The target was a bacterial DUF1810 domain-containing protein.

Target sequence: MTDLHDLQRFVLAQDPVYTQVCAELAAGAKTSHWMWFVFPQFKALGRSATAQHYGIASRVEAQAYWQHPVLGPRLKECSELVVAVEGRTALQIFRSPDDLKFRSCMTLFAQVAPQEPVFNRALAKYFDGEGDARTLDLLE

Starting nanobody, numbered sequentially along its chain: QLQLVESGGGLVQAGGSMRLSCAASGSLSNNIVGWHRQAPGKQRELVAAIYKDAAGYDDSVKGRFTISRDNTKNTVYLQMNSLKVEDTAVYYCARKDLRLGAKTYWGQGTQVTVSS

Structure prediction before any mutation:
Amino acid sequence: MTDLHDLQRFVLAQDPVYTQVCAELAAGAKTSHWMWFVFPQFKALGRSATAQHYGIASRVEAQAYWQHPVLGPRLKECSELVVAVEGRTALQIFRSPDDLKFRSCMTLFAQVAPQEPVFNRALAKYFDGEGDARTLDLLE
Amino acid sequence: QLQLVESGGGLVQAGGSMRLSCAASGSLSNNIVGWHRQAPGKQRELVAAIYKDAAGYDDSVKGRFTISRDNTKNTVYLQMNSLKVEDTAVYYCARKDLRLGAKTYWGQGTQVTVSS
């Protein structure tokens, strides 16, 4: 199968900054601009050109993202790093509105990858187990 | 169970330098390793963390502190330069093994006192 969803756009964006992403998450403080392509959300939730470019269009694209041999493992690793942070809220880690983008991302992938516990663990730890209602509505 | 032993703390004048060590009884390769500090009457706060070769810092110490690791010695270091009286605290090494869940394992702590 070819890359029908152009998932390569995420790989190209992540590759030059992925070490920096891991460092910021390990320290519990996002300080540079990578949210759109490291913790993607549904396209419908964002309005900027950047949010549209890195927006996930469908459940099928999210499933392909999770199954991707680079992107799936990276999403799991980054989510594990966030869950590992001690003594900070999602707002303190990501700031506004990136904390809500994180919630949307965890909600999306908890539904798409139910066998992977990290997404629900993030929702439980940071959001009282409550997913993002708009994301759940878009999943039909 | 992997053990952590901190060393290198003590008394230092403001403007001085000090290096803390956190020696592990086994490999830290799949671990997040962090240095936290707790000043009297304050909450314990993360100062720096290292995961693989990626290091991150709290804003209060950026440019003054450097976290590093030596995998051949299973040791993580915190080099502290340009020390301020406000850096006075008990410094704790902590680790999480991402393969074993999110449980944090703490060292005993080492006192750093910065005199004016």
């Amino acid at each position: 199968m070819t890359d029908l969803h152009d998932l390569q756009r995420f790989v190209l964006a992540q590759d030059p900054v992925y070490t920096q992403v891991c460092a910021e998450l390990a320290a519990g403080a996002k300080t540079s601009h990578w949210m759109w392509f490291v913790f993607p959300q549904f396209k419908a939730l964002g309005r900027s050109a950047t949010a549209q470019h890195y927006g996930i269009a469908s459940r099928v694209e999210a499933q392909a993202y999770w199954q991707h041999p680079v992107l799936g493992p990276r999403l799991k690793e980054c989510s594990e790093l966030v869950v590992a942070v001690e003594g900070r809220t999602a707002l303190q880690i990501f700031r506004s509105p990136d904390d809500l983008k994180f919630r949307s991302c965890m909600t999306l992938f908890a539904q798409v990858a139910p066998q992977e516990p990290v997404f629900n663990r993030a929702l439980a730890k940071y959001f009282d187990g409550e997913g993002d209602a708009r994301t759940l509505d878009l999943l039909e | 169970q992997l053990q952590l032993v901190e060393s290198g703390g003590g008394l230092v004048q403001a403007g001085g330098s000090m290096r803390l060590s956190c020696a592990a009884s086994g490999s830290l390769s799949n671990n997040i390793v962090g240095w936290h500090r707790q000043a009297p009457g304050k909450q314990r706060e993360l100062v720096a963390a290292i995961y693989k070769d990626a290091a991150g810092y709290d804003d209060s110490v950026k440019g003054r502190f450097t976290i590093s690791r030596d995998n051949t010695k299973n040791t993580v270091y915190l080099q502290m330069n340009s020390l301020k009286v406000e850096d006075t605290a008990v410094y704790y090494c902590a680790r999480k093994d991402l393969r074993l869940g999110a449980k944090t394992y703490w060292g005993q702590g080492t006192q750093v006192t910065v005199s004016s």

Everything said here about binding comes from computed structures and computed outcomes, with nothing measured.

## Step 1: Position 52

The first edit changed the binder's lysine 52 to tyrosine, in CDR2, and computed binding stayed about level. Lys52 had formed a salt bridge with the target's Glu77, whereas the tyrosine found no stable partner. That suggests the bridge was worth little. The starting design remained the reference, the best so far and the basis for the next edit.

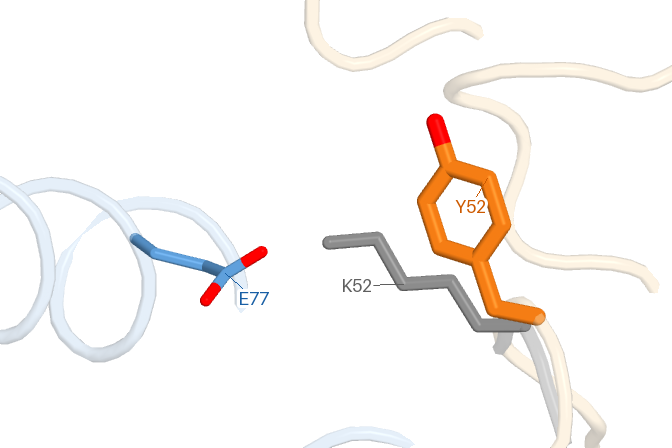
Lysine 52 to tyrosine near target Glu77, with the old side chain in gray, the new one in orange and the target in blue. Each close-up shows one of several predicted models, with close polar atoms joined by dashes; only those that persist from model to model count as bonds in the text.

## Step 2: Position 51

Next door in CDR2, changing tyrosine 51 to aspartate sent computed binding sharply down. Tyr51 had hydrogen-bonded to the target's Glu77 and rested against both Glu77 and Leu81. With aspartate, the binder could not be placed reliably. Losing the ring and bringing a negative charge toward a glutamate probably both contributed, and the edit was dropped.

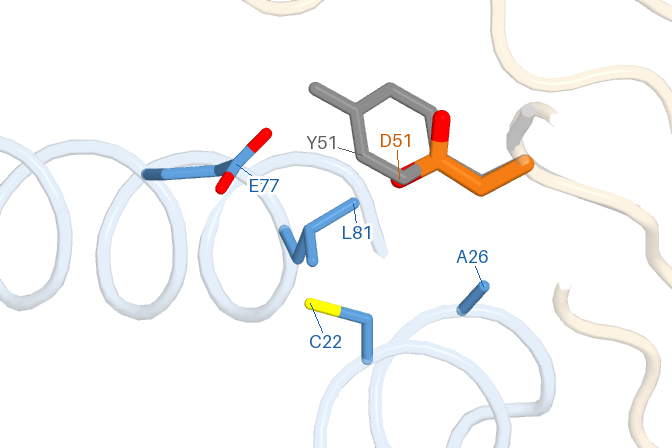
Tyrosine 51 to aspartate, overlaid on the reference pose with target Cys22, Ala26, Glu77 and Leu81.

## Step 3: Positions 32, 51 and 58

This step combined isoleucine 32 to methionine in CDR1 with tyrosine 51 to asparagine and aspartate 58 to glutamate in CDR2. The set was computed to be highly unfavorable and was discarded. In the reference, Ile32 and Tyr51 both leaned on the target's Leu81, and Asp58 paired with its Arg88. The variant had no dependable binding arrangement. The missing ring is again a suspect, but the three effects cannot be separated.

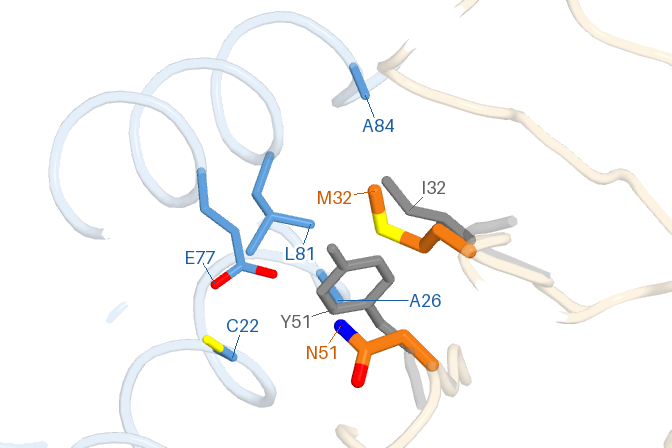
Tyrosine 51 to asparagine and isoleucine 32 to methionine, overlaid on the reference pose with target Cys22, Ala26, Glu77, Leu81 and Ala84.

## Step 4: Position 55

Changing alanine 55 to isoleucine in CDR2 made little difference to computed binding. Either residue only grazed the target's Ala23, so the larger side chain added no real packing. Elsewhere, binder Ala49 lost contact with target Ala26, and the salt bridges from binder Asp58 and Lys96 to target Arg88 and Glu86 disappeared at no apparent net cost. The reference kept its alanine.

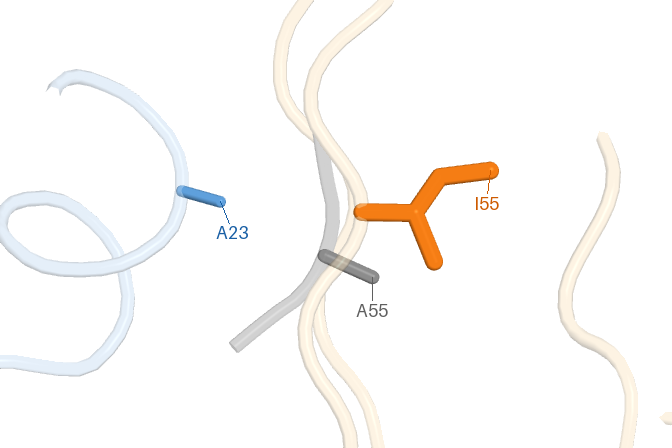
Alanine 55 to isoleucine beside target Ala23.

## Step 5: Positions 29, 96 and 104

Three edits came together: serine 29 to glutamate in CDR1, and lysine 96 to isoleucine and threonine 104 to lysine in CDR3. Computed binding went up, and this variant became the reference.

Lys96 had made a salt bridge with the target's Glu86 and a hydrogen bond to the backbone of its Ala84, while Thr104 had hydrogen-bonded to Glu86. Now Lys104 supplied the bond to Ala84, and Ile96 just brushed the target's Leu81. Position 29 had no lasting contact before or after.

The whole binder also shifted. Its Tyr51 left target Glu77 and Leu81 for Thr19, and its Ile32 and Ala49 gained contacts with target Ala26 and Ala27, respectively. A closer fit against that helix may explain the gain, though no single edit can take the credit.

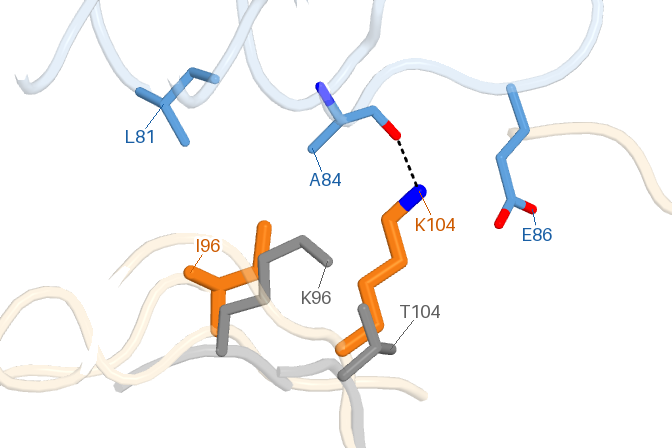
Lysine 96 to isoleucine and threonine 104 to lysine near target Leu81, Ala84 and Glu86, with the old binder overlaid on the new pose.

## Step 6: Position 52

Lysine 52 to tyrosine was tried again, on the new reference, and this time it was expected to help greatly. Both side chains only skimmed the target's Thr19, so the contacts do not explain the gain. The same edit had been neutral in step 1, which suggests that its value depended on the shifted pose or the edits behind it. Tyr52 was carried forward.

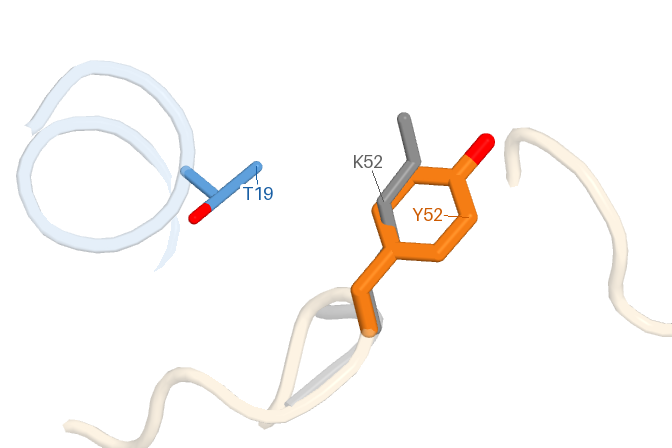
Lysine 52 to tyrosine beside target Thr19.

## Step 7: Position 29

Returning glutamate 29 to serine left computed binding essentially unchanged. Neither residue engaged the target from this CDR1 position, although binder Leu98 picked up a contact with target Glu77. The glutamate therefore looked dispensable, pointing to the CDR3 pair as the likelier source of the gain in step 5. The reference retained Glu29.

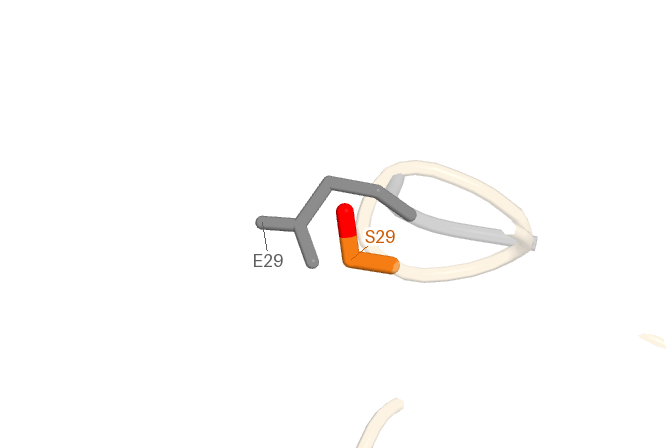
Glutamate 29 to serine, with no target residue near enough to draw.

## Step 8: Position 54

With alanine 54 changed to threonine in CDR2, computed binding went down steeply. Ala54 had sat against the target's Thr19 and Gln20. Threonine kept both contacts and even added a hydrogen bond to Thr19, so the contacts alone do not account for the drop. Perhaps a branched, polar side chain was hard to accommodate so close to the helix. Alanine stayed.

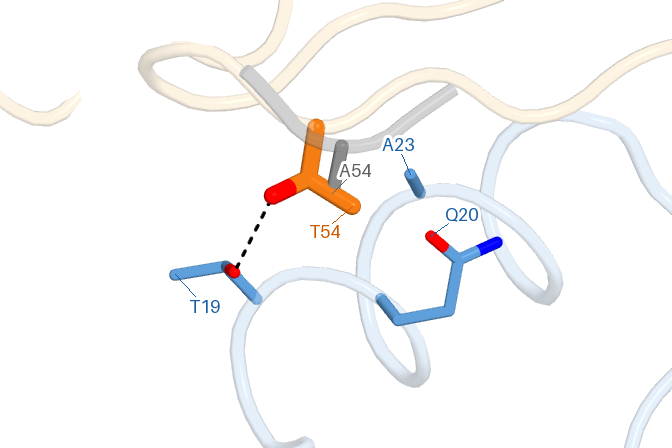
Alanine 54 to threonine with target Thr19, Gln20 and Ala23.

## Step 9: Positions 55, 58 and 98

Alanine 55 to isoleucine and aspartate 58 to asparagine in CDR2 were joined by leucine 98 to lysine in CDR3. Together they were expected to hurt badly, and none was kept.

Position 55 held on to its backbone hydrogen bond with the target's Gln20, but neutral Asn58 gave up the salt bridge to the target's Arg88. Leu98 had rested on target Leu81, whereas Lys98 paired with target Glu77, and binder Ile96 lost its packing against Leu81 too. The new charge pair apparently could not offset these losses, though the share of each edit is unknown.

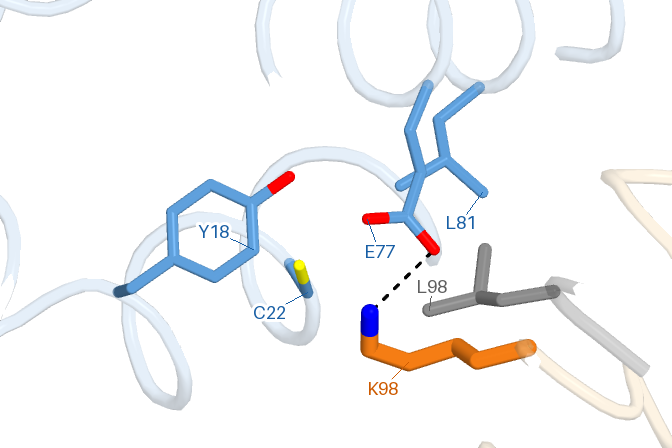
Leucine 98 to lysine among target Tyr18, Cys22, Glu77 and Leu81.

## Step 10: Position 51

Changing tyrosine 51 to histidine was computed to be unfavorable. Tyr51 by now lay against the target's Thr19 and Cys22. Histidine kept those neighbors and added Ala23, while binder Leu98 reached target Glu77. Despite the extra contacts, the smaller, more polar ring may have covered the helix less well. The reference was unchanged.

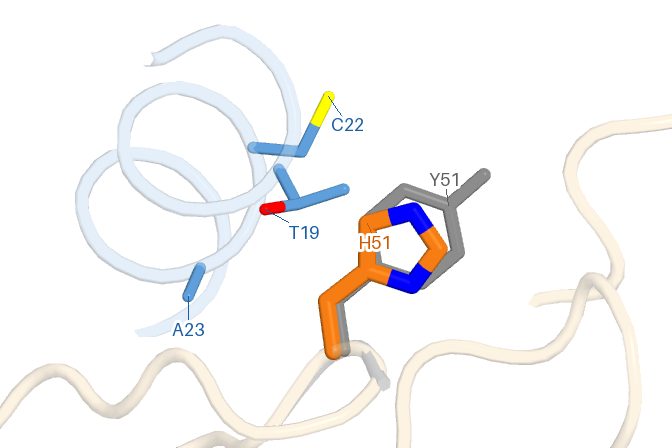
Tyrosine 51 to histidine with target Thr19, Cys22 and Ala23.

## Step 11: Position 31

In CDR1, asparagine 31 was changed to tyrosine, and computed binding went up. Neither residue made a persistent contact with the target. The differences appeared in CDR3, where Leu98 gained packing against target Glu77 and Ile96 eased away from target Leu81. An indirect effect on the loops is possible, but the contacts offer no clear explanation. This variant became the reference.

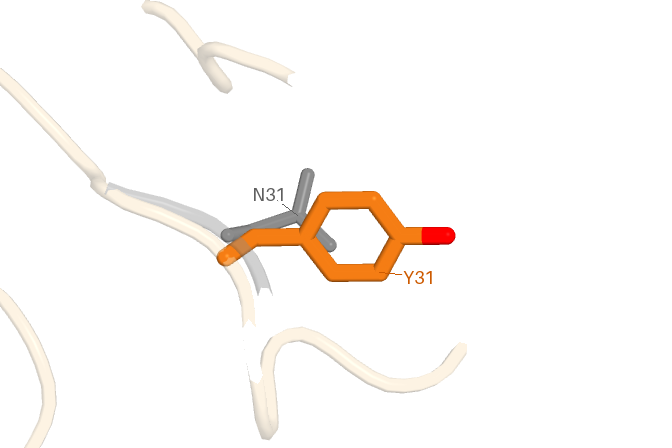
Asparagine 31 to tyrosine, with no target residue within drawing range.

## Step 12: Positions 98, 102 and 104

All three edits fell in CDR3: leucine 98 to phenylalanine, alanine 102 to leucine and lysine 104 to glycine. Computed binding went far down, so the reference stood.

Leu98 and Ala102 had together covered the target's Glu77, Glu80 and Leu81, with Lys104 bonded to the backbone of its Ala84. In the variant, the loop moved to a different surface. Phe98 lay among target Ala110, Asn120, Leu123 and Leu136, Leu102 met target Asp128, and Gly104 had no regular partner. Added bulk and the lost lysine may have spoiled the original fit, but the edits were not tested singly.

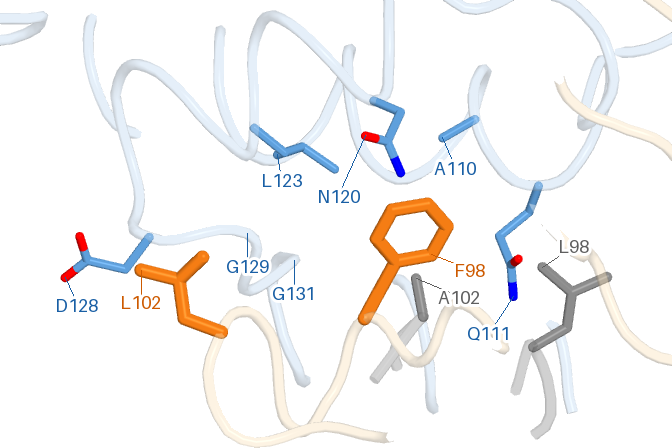
Leucine 98 to phenylalanine and alanine 102 to leucine near target Ala110, Asn120, Leu123, Asp128 and Gly131, with the old binder overlaid on the new pose.

## Step 13: Position 56

Glycine 56 to alanine, in CDR2, was expected neither to help nor to hurt. Glycine had lightly touched the target's Ala23, Glu24 and Ala27, and alanine settled against the first two. There seemed to be room for a methyl group but little reward for it, and the reference kept Gly56.

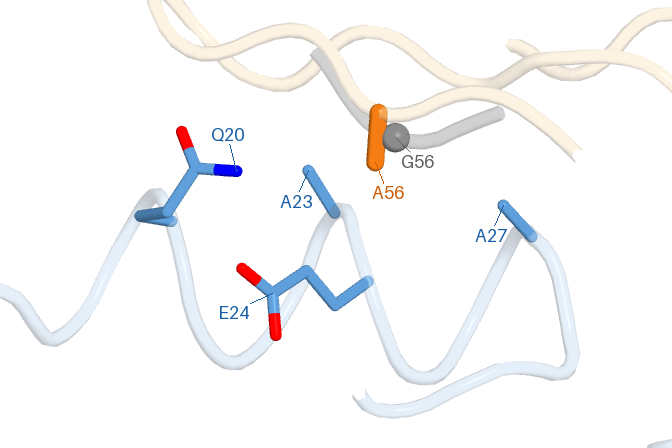
Glycine 56 to alanine facing target Gln20, Ala23, Glu24 and Ala27.

## Step 14: Positions 51, 96 and 102

Tyrosine 51 to leucine in CDR2 came with isoleucine 96 to phenylalanine and alanine 102 to asparagine in CDR3. The combination was computed to be strongly unfavorable and was set aside. Tyr51 had covered target Thr19 and Cys22, Ile96 had grazed target Ala26 and Leu81, and Ala102 had nestled against target Glu80 and Leu81. No reliable pose emerged for the variant, so the lost tyrosine and crowding near Leu81 are only possible causes.

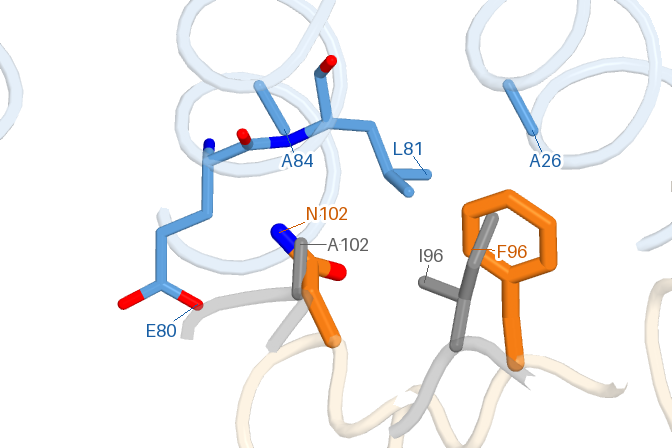
Alanine 102 to asparagine and isoleucine 96 to phenylalanine with target Ala26, Glu80, Leu81 and Ala84.

## Step 15: Position 51

On its own, tyrosine 51 to leucine drove computed binding down by a wide margin, so this edit could have sufficed for the drop in step 14. Leucine still met the target's Thr19 and Cys22, and the binder's framework Leu46 gained a contact with target Val85. No lost contact explains the result, but a broad, flat ring may suit this surface better than a branched side chain. Tyr51 stayed.

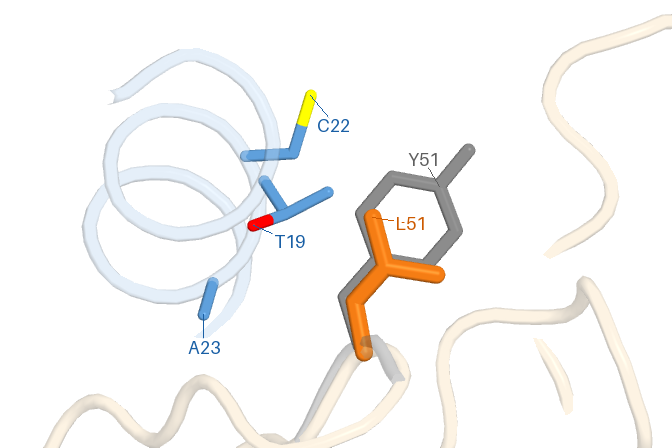
Tyrosine 51 to leucine with target Thr19, Cys22 and Ala23.

## The final design and what the target wants

The highest-ranked design was the reference from step 11, with computed binding far above that of the start. It carried serine 29 to glutamate, asparagine 31 to tyrosine, lysine 52 to tyrosine, lysine 96 to isoleucine and threonine 104 to lysine, and its interface was predicted with confidence.

Final sequence: QLQLVESGGGLVQAGGSMRLSCAASGSLENYIVGWHRQAPGKQRELVAAIYYDAAGYDDSVKGRFTISRDNTKNTVYLQMNSLKVEDTAVYYCARIDLRLGAKKYWGQGTQVTVSS

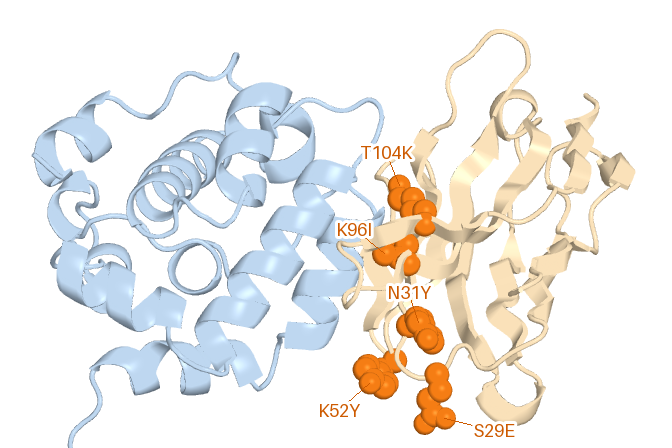
The final complex, with the target in pale blue, the binder in pale orange and side chains that differ from the start as orange spheres.

The predictions favor a binder that lays CDR2 along the target helix running from Thr19 to Ala27. They prefer tyrosine at binder position 51, where every replacement tried did worse, and alanine over threonine at 54. Tyrosines at 52 and 31 are also favored in this pose, for reasons the contacts leave open.

Around the target's Leu81, the favored design places the binder's nonpolar Ile32, Leu98 and Ala102, with Ile96 nearby and Lys104 reaching the backbone of target Ala84. Binder Leu46 and Ala49 cover target Ala27, and the acidic Asp58 and Asp59 pair with the target's loop residues Arg88 and Arg95. These preferences are less certain, since the positions were edited only in groups or not at all.

The predictions argue against giving up Tyr51 or putting threonine at 54. More tentatively, they disfavor combinations that enlarge the CDR3 side chains facing Leu81, make them polar or remove the charge at binder position 58. They also advise against choosing an edit just because it adds a contact, since a new hydrogen bond and a new salt bridge each appeared in variants whose computed binding fell sharply.